Client: The target is proteasome assembly chaperone 3 from the Chlorella clade: MAATSVSGVPLRSEAFEAEVGGAVARCLLTAYADRLLVIVSQLGTLGSIISAERERVLGGGETYRVDTLLGPREQPLPELCARQLAERLAAAGSYKPLLLCLALRRDALTRAGVAQVVAAVTQHAAAVLGASSAPPAAQPQAPPPM

The starting design is a 69-residue minibinder: DEDEEDLEREAKKLARFFRKFARSPEALRHIVRAFRYIMESEAEDDDDEEERRQRKLYELLIEELSKPQ

Predicted structure:
Amino acid sequence: MAATSVSGVPLRSEAFEAEVGGAVARCLLTAYADRLLVIVSQLGTLGSIISAERERVLGGGETYRVDTLLGPREQPLPELCARQLAERLAAAGSYKPLLLCLALRRDALTRAGVAQVVAAVTQHAAAVLGASSAPPAAQPQAPPPM
Amino acid sequence: DEDEEDLEREAKKLARFFRKFARSPEALRHIVRAFRYIMESEAEDDDDEEERRQRKLYELLIEELSKPQ
Repeated sequence: MAATSVSGVPLRSEAFEAEVGGAVARCLLTAYADRLLVIVSQLGTLGSIISAERERVLGGGETYRVDTLLGPREQPLPELCARQLAERLAAAGSYKPLLLCLALRRDALTRAGVAQVVAAVTQHAAAVLGASSAPPAAQPQAPPPM
Repeated sequence: DEDEEDLEREAKKLARFFRKFARSPEALRHIVRAFRYIMESEAEDDDDEEERRQRKLYELLIEELSKPQ
């Protein structure tokens, strides 16, 4: 991995299972150089594909543009899931655009199910994002990139 | 089948998207492996028609992404 220095930076990825709505969801969280991929599936499919990107606003707040790329558009709960994930991953240090593939059972696609997805993915975020807040090593200071 | 032609067109569109998303052949292989893991490990067999259609779409997507560039 450290032997190659190309724009395709080595991937950090974690596969895990979570309980959502009383059933197992298979999950994958992968950090690419400039994007995040999250897959949460109970159905053996990728479900809806939803993007969430941080957006500059003139008012100075943080907003997210959430688009459904595949699946029924303007579904409140899947889009809420993508936005909440993007917000929680940003709090964990990643502002990369998020791609969410979400395939929950109908009885798990609820506000509680969304909360379980967000909590489970956030719980595993550190393993994939790395310790992005590295403590300063006692050493000569590198010139800051400007 | 007219539905199958629509799925093939959509799968190719998604494959183009995921190739750009991956940015490298190594990352793309990782994505394909991840998709296979998700789809081969089916935990629920809900035979509703939309879910069957989605499974077919994603099978076609994996085929498209597995082709050499």

Where does it sit?

Consultant: Its three helices cover target strands bearing Leu28, Tyr32, Leu37, Ile39 and Leu99, and the loop from Gln42 to Gly47. The target's Arg26, Asp34, Arg105 and Arg106 supply charges. All structures and changes in binding here are computed, not measured.

Client: Would you expect Phe17→Asp + Ile31→Val + Arg55→Ile to loosen the binder's hold?

Consultant: Yes, the predicted hold loosens. Val31 and Ile55 keep their partners, target Tyr32 and Thr45, but Asp17 loses the ring's packing against target Leu69 and Leu99. A carboxylate suits leucines poorly, making it the likeliest cause, though it isn't tested alone.

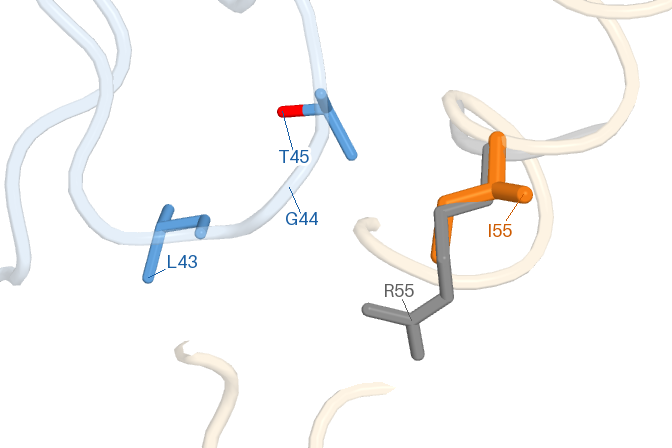
Arg55→Ile near target Leu43, Gly44 and Thr45, with the old side chain gray, the new one orange and target residues blue. Throughout, dashed lines are the polar contacts of just the one model drawn; the text counts only contacts that most of the models share.

Client: Should I prioritize Phe18→Tyr + Ala43→Arg + Glu44→Lys?

Consultant: No, predicted binding falls sharply, and no reliable bound arrangement emerges. Phe18 ordinarily lies against target Ile49 and Leu99, where a hydroxyl may be unwelcome. Two new positive charges near target Arg105, Glu44's former partner, could also repel it.

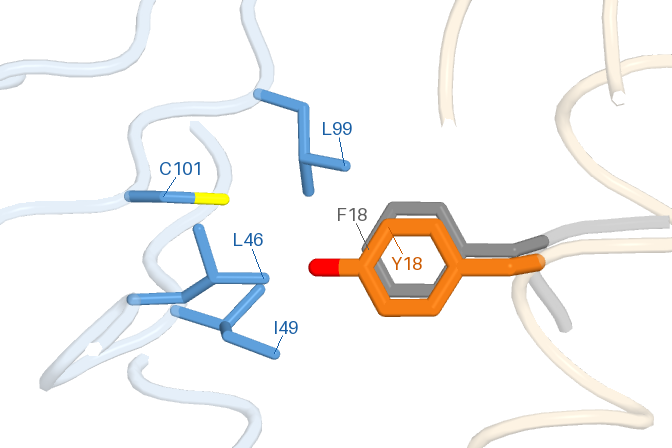
Phe18→Tyr with target Leu46, Ile49, Leu99 and Cys101.

Client: Is Ile38→Val an improvement over the best design so far?

Consultant: No, it's predicted to be on par. Valine no longer reaches target Arg26 but still touches target Ile39 and Leu46, which apparently suffices.

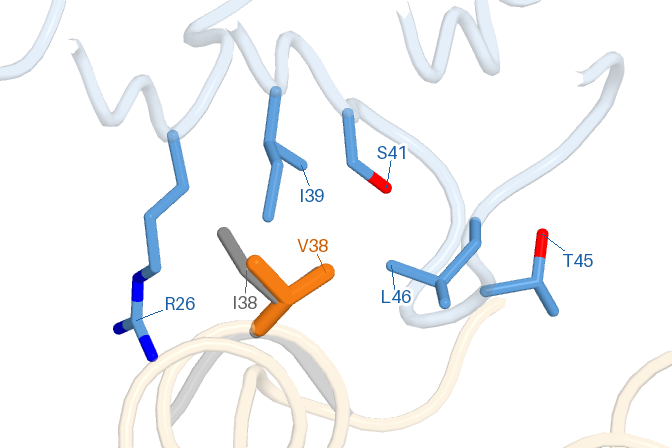
Ile38→Val with target Arg26, Ile39 and Leu46.

Client: Would His30→Trp make a stronger or a weaker candidate?

Consultant: Neither; it seems equivalent in the predictions. The larger ring trades target Leu11 and Thr30 for Pro10, moving the contact to no evident benefit.

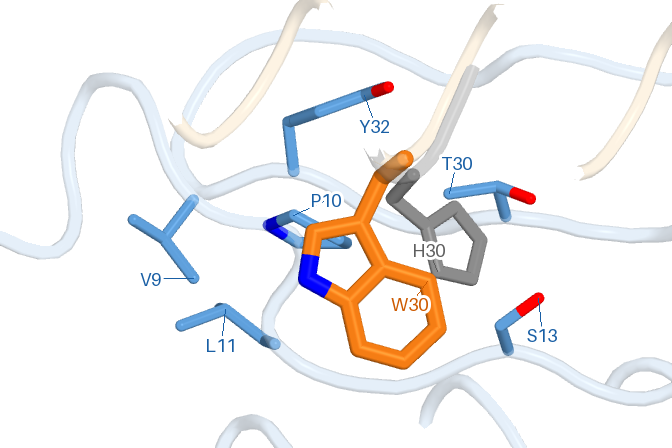
His30→Trp with target Pro10, Leu11 and Thr30.

Client: Does Glu10→Ile + Phe21→Tyr + Arg55→His undermine what already works?

Consultant: No, predicted binding keeps pace. Tyr21 gives up target Leu37 but hydrogen-bonds to the target backbone at Leu36 and Leu99. Ile10 loses target Leu70, while His55 stays on target Thr45. Gains and losses may cancel.

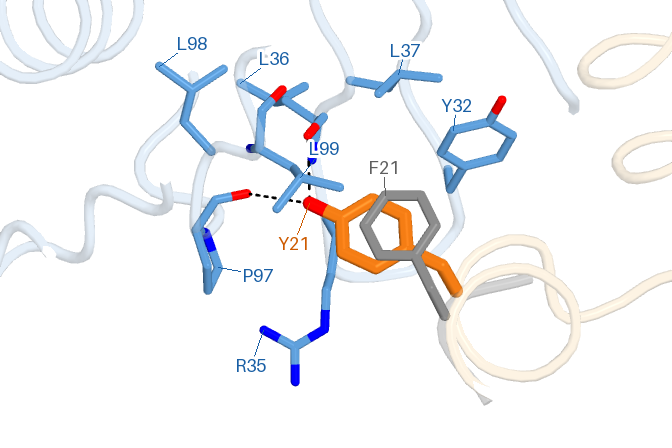
Phe21→Tyr with target Tyr32, Arg35, Leu36 and Leu99.

Client: Does the Ala34→Glu variant lose affinity?

Consultant: No, it gains predicted affinity and becomes the best design so far. Alanine only grazes target Leu28; glutamate rests against it and hydrogen-bonds to target Ser13 and Thr30. Its length and carboxylate seem well matched to those hydroxyls. The binder's Ile38 also picks up target Leu28, Ser41 and Thr45.

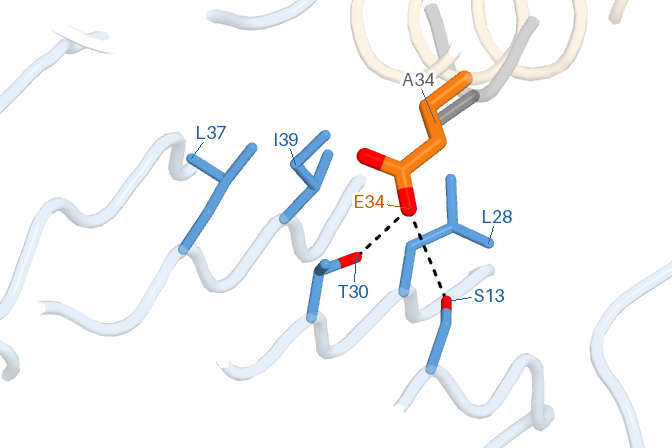
Ala34→Glu with target Ser13, Leu28 and Thr30.

Client: With Glu34 in place, would Ser41→Ala + Asp48→Lys + Tyr58→Arg loosen the hold?

Consultant: Yes, greatly, by prediction, leaving no credible complex. The substitutions remove a hydrogen bond to target Arg26, reverse the charge paired with target Arg106, and put arginine where tyrosine meets target Leu46, Ile49 and Leu70. Either misplaced charge could be responsible.

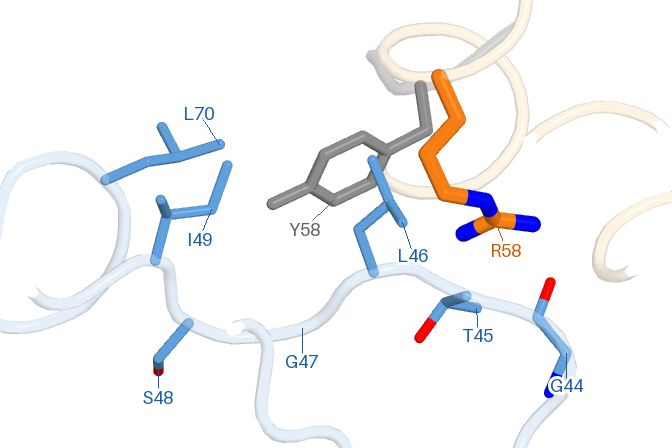
Tyr58→Arg with target Leu46, Gly47, Ile49 and Leu70.

Client: Is Phe21→Ile worth prioritizing?

Consultant: Not particularly; predicted binding is unchanged. Isoleucine keeps target Tyr32 and Arg35 while losing Leu37 and Leu99, so the ring's longer reach appears dispensable.

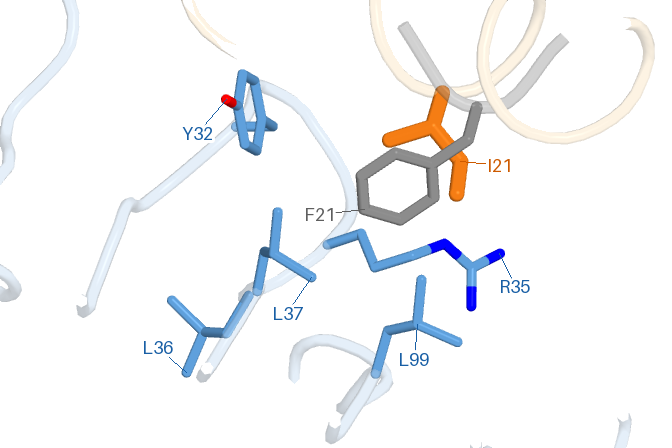
Phe21→Ile with target Tyr32, Arg35, Leu37 and Leu99.

Client: Does Glu10→Met improve on the best design so far?

Consultant: No, the two are computed to be level. Both side chains lie against target Leu70, and making that contact more hydrophobic brings no apparent reward.

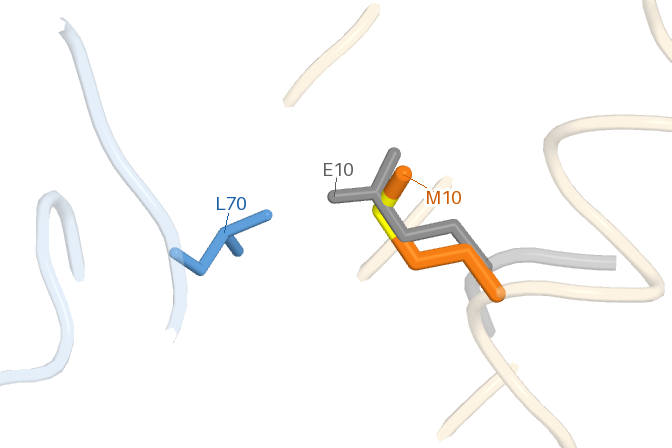
Glu10→Met beside target Leu70.

Client: Would Tyr37→Trp + Ser41→Met + Tyr58→Leu be stronger or weaker?

Consultant: Much stronger, the predictions suggest, so all three are carried forward. Trp37 keeps tyrosine's contacts with target Arg26 and Leu28 and adds Ala15. Met41 exchanges a hydrogen bond for packing across target Arg26, Ser41, Gln42 and Gly44. Leu58 retains only target Leu46, losing the hydrogen bond to Gly47's backbone. Broader nonpolar coverage around target Arg26 may explain the gain, but no single substitution can claim it.

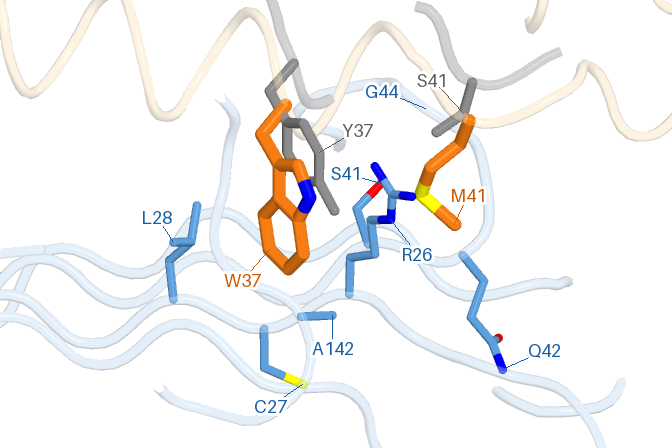
Tyr37→Trp and Ser41→Met with target Arg26, Leu28, Ser41, Gln42 and Gly44.

Client: Does Glu34→Ile + Trp37→Tyr + Ile38→Gln undermine that design?

Consultant: Yes, predicted binding suffers badly. Ile34 cannot hydrogen-bond to target Ser13 and Thr30, and Tyr37 holds only target Arg26. Gln38 replaces broad packing, including target Leu28 and Ile39, with a hydrogen bond to target Ser41. The polar and nonpolar groups at binder positions 34 and 38 now seem mismatched to their surroundings.

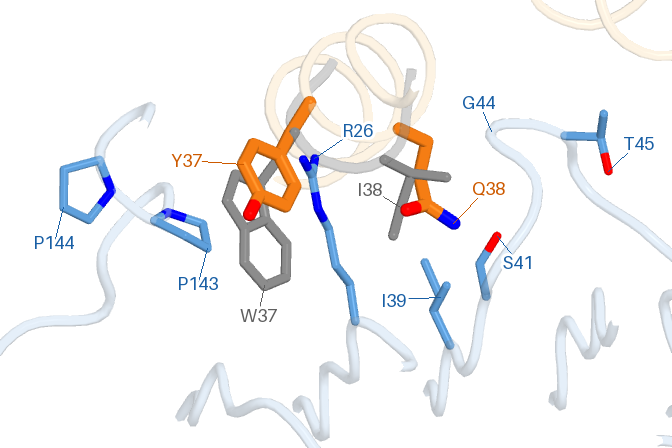
Ile38→Gln and Trp37→Tyr with target Arg26, Ile39, Ser41 and Thr45.

Client: Does Trp37→Glu cost affinity?

Consultant: No, predicted affinity is preserved. The ring's packing on target Ala15, Arg26 and Leu28 gives way to a salt bridge with that arginine, which plausibly compensates. Tryptophan stays, but doesn't look essential.

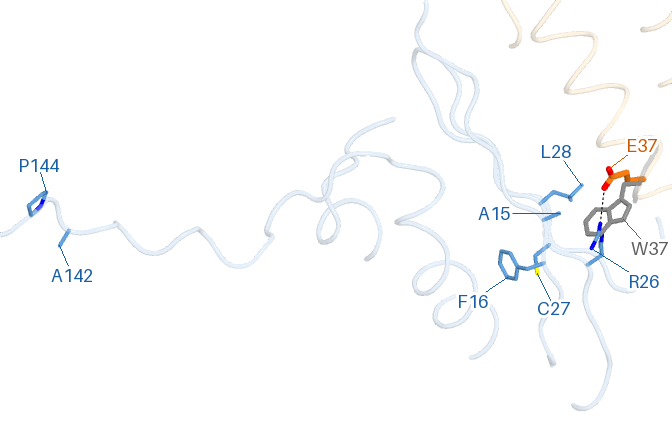
Trp37→Glu with target Ala15, Arg26 and Leu28.

Client: Would you expect Ile31→Lys + Met41→Ile + Arg55→Gly to loosen the grip?

Consultant: No, the modelled grip is about the same. Ile41 covers methionine's patch plus target Leu43. Lys31 swaps packing on target Tyr32 for a hydrogen bond to target Thr30, while Gly55 loses arginine's bond to the backbone of target Leu43. Binder positions 31 and 55 seem forgiving.

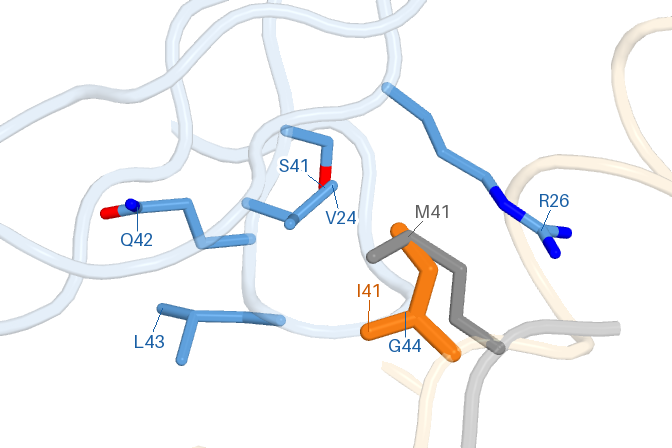
Met41→Ile with target Arg26, Ser41, Gln42, Leu43 and Gly44.

Client: Should Ile38→Phe be a priority?

Consultant: No, predicted binding falls. The ring gains target Cys27 but leaves Gly44 and Thr45, and the binder's His30 and Glu34 both lose their hydrogen bonds to target Ser13. Since valine is tolerated in an earlier trial, I infer that this spot prefers a compact, branched side chain.

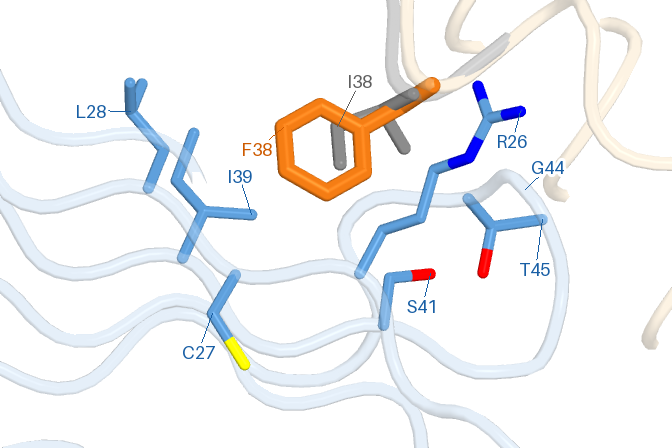
Ile38→Phe with target Arg26, Cys27, Leu28, Gly44 and Thr45.

Client: Is Ser24→Asn + Arg33→Glu + Phe35→Arg an improvement?

Consultant: No, it's a large predicted step backward, with no dependable placement on the target. Ser24 and Arg33 only brush the target's N-terminal residues, whereas Phe35 lies on target Ile39 and Leu46. Forcing a charge onto that greasy patch is my main suspect.

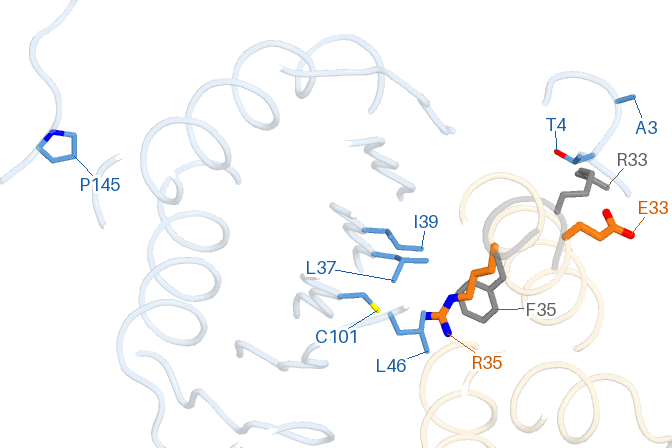
Phe35→Arg and Arg33→Glu with target Ala3, Ile39 and Leu46.

Client: Would Arg33→Leu be a stronger or a weaker candidate?

Consultant: Neither, by prediction. Arginine scarcely reaches target Ala3 and leucine finds no lasting partner, so this position probably contributes little.

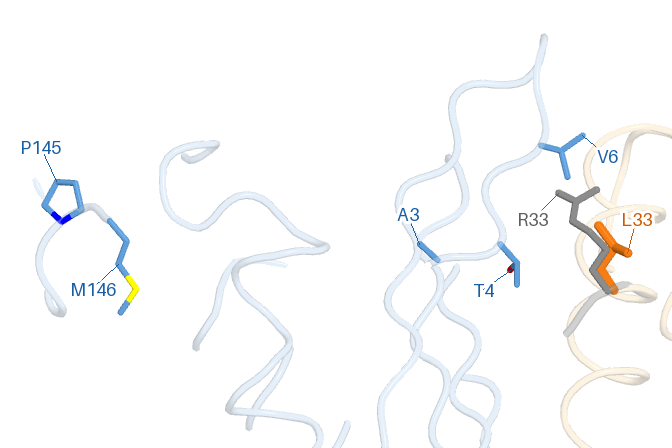
Arg33→Leu with target Ala3, Thr4 and Val6.

Client: Does Phe21→Met + Phe35→Ser + Glu44→Ala undercut the best design so far?

Consultant: No, it's predicted to keep pace. Met21 retains target Tyr32 and Arg35, but Ser35 loses target Ile39 and Leu46, and Ala44 only skims target Leu43 and Arg105. The contacts don't readily explain this tolerance. It does suggest that, if Phe35→Arg causes the earlier collapse, the trouble is adding arginine more than removing the ring.

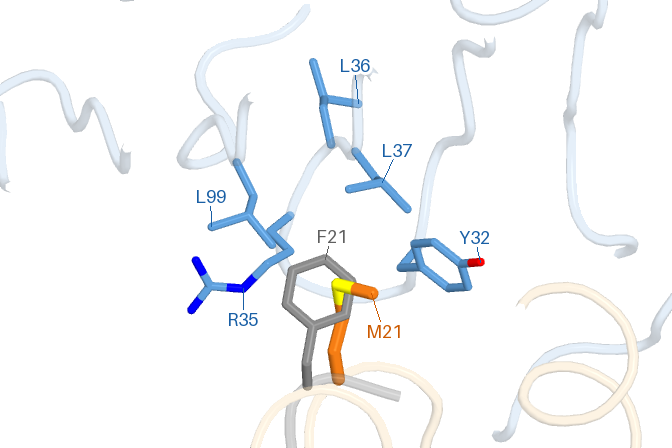
Phe21→Met with target Tyr32, Arg35, Leu37 and Leu99.

Client: Does the Phe21→Ile + Ile31→Leu + Gln54→Glu variant lose affinity?

Consultant: No, predicted affinity rises, making this the best design so far. Ile21 again sheds target Leu37 and Leu99, Leu31 stays on target Tyr32, and Glu54 keeps glutamine's hydrogen bond to target Thr45. The binder's Ala22 now touches target Tyr32, and its Arg23 no longer crowds the like-charged target Arg35. That relief also comes in the previous trial without a gain, and Phe21→Ile alone is neutral earlier, so the cause is uncertain.

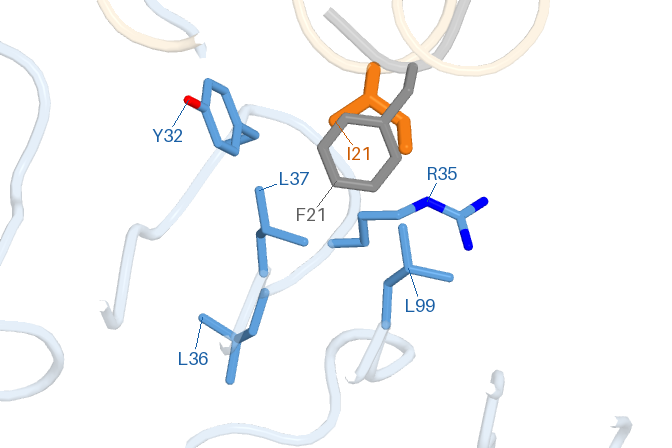
Phe21→Ile with target Tyr32, Arg35 and Leu37.

Client: Would Ala43→Pro + Glu44→Pro + Lys67→Arg loosen that hold?

Consultant: No, the computed hold is unchanged. Binder positions 43 and 67 have no steady partner before or after. Pro44 forfeits the salt bridge to target Arg105, which therefore looks optional.

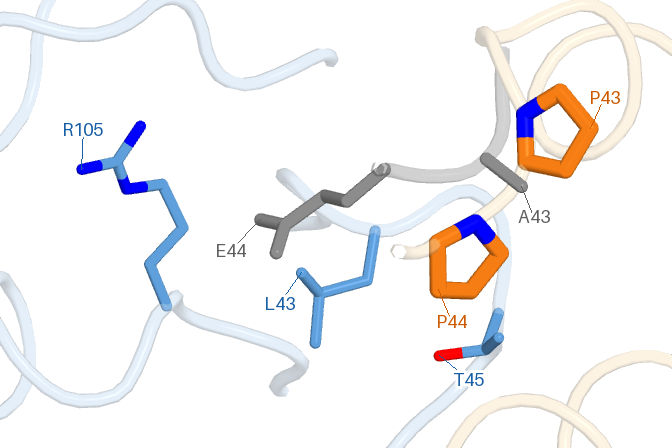
Glu44→Pro and Ala43→Pro with target Leu43, Thr45 and Arg105.

Client: Which design is best overall?

Consultant: The one carrying Phe21→Ile + Ile31→Leu + Ala34→Glu + Tyr37→Trp + Ser41→Met + Gln54→Glu + Tyr58→Leu, predicted to bind far better than the start: DEDEEDLEREAKKLARFFRKIARSPEALRHLVREFRWIMEMEAEDDDDEEERRERKLLELLIEELSKPQ

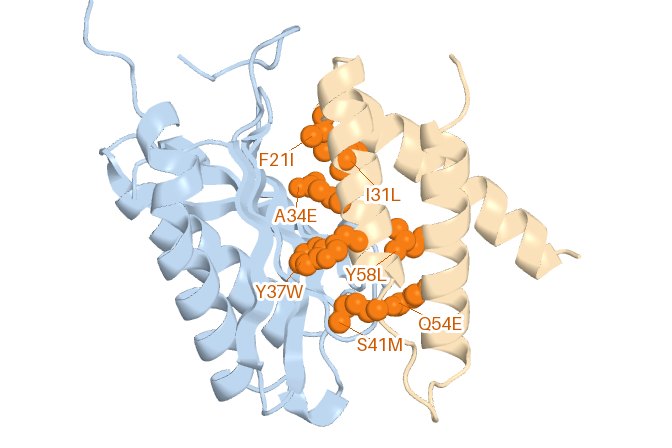
The final complex, with the target pale blue, the binder pale orange and side chains that differ from the start as orange spheres.

Client: What does this target want from a binder?

Consultant: The predictions favor a well-fitted second helix. Binder position 34 does best with glutamate, reaching the hydroxyls around target Thr30, and 38 with a compact, branched hydrophobic residue by target Leu28 and Ile39. Position 37 can engage target Arg26 through tryptophan or glutamate, while methionine or isoleucine at 41 covers the adjoining loop.

On less direct evidence, they favor keeping the binder's Phe17 and Phe18 against target Leu99, leucine at 58 against target Leu46, and Asp48 opposite target Arg106. Binder positions 10, 21, 33 and 55 allow variety.

They disfavor phenylalanine at binder position 38. Judging from combined substitutions, they also argue against glutamine there, charges at 17, 35 or 58, and positive residues facing target Arg105 and Arg106.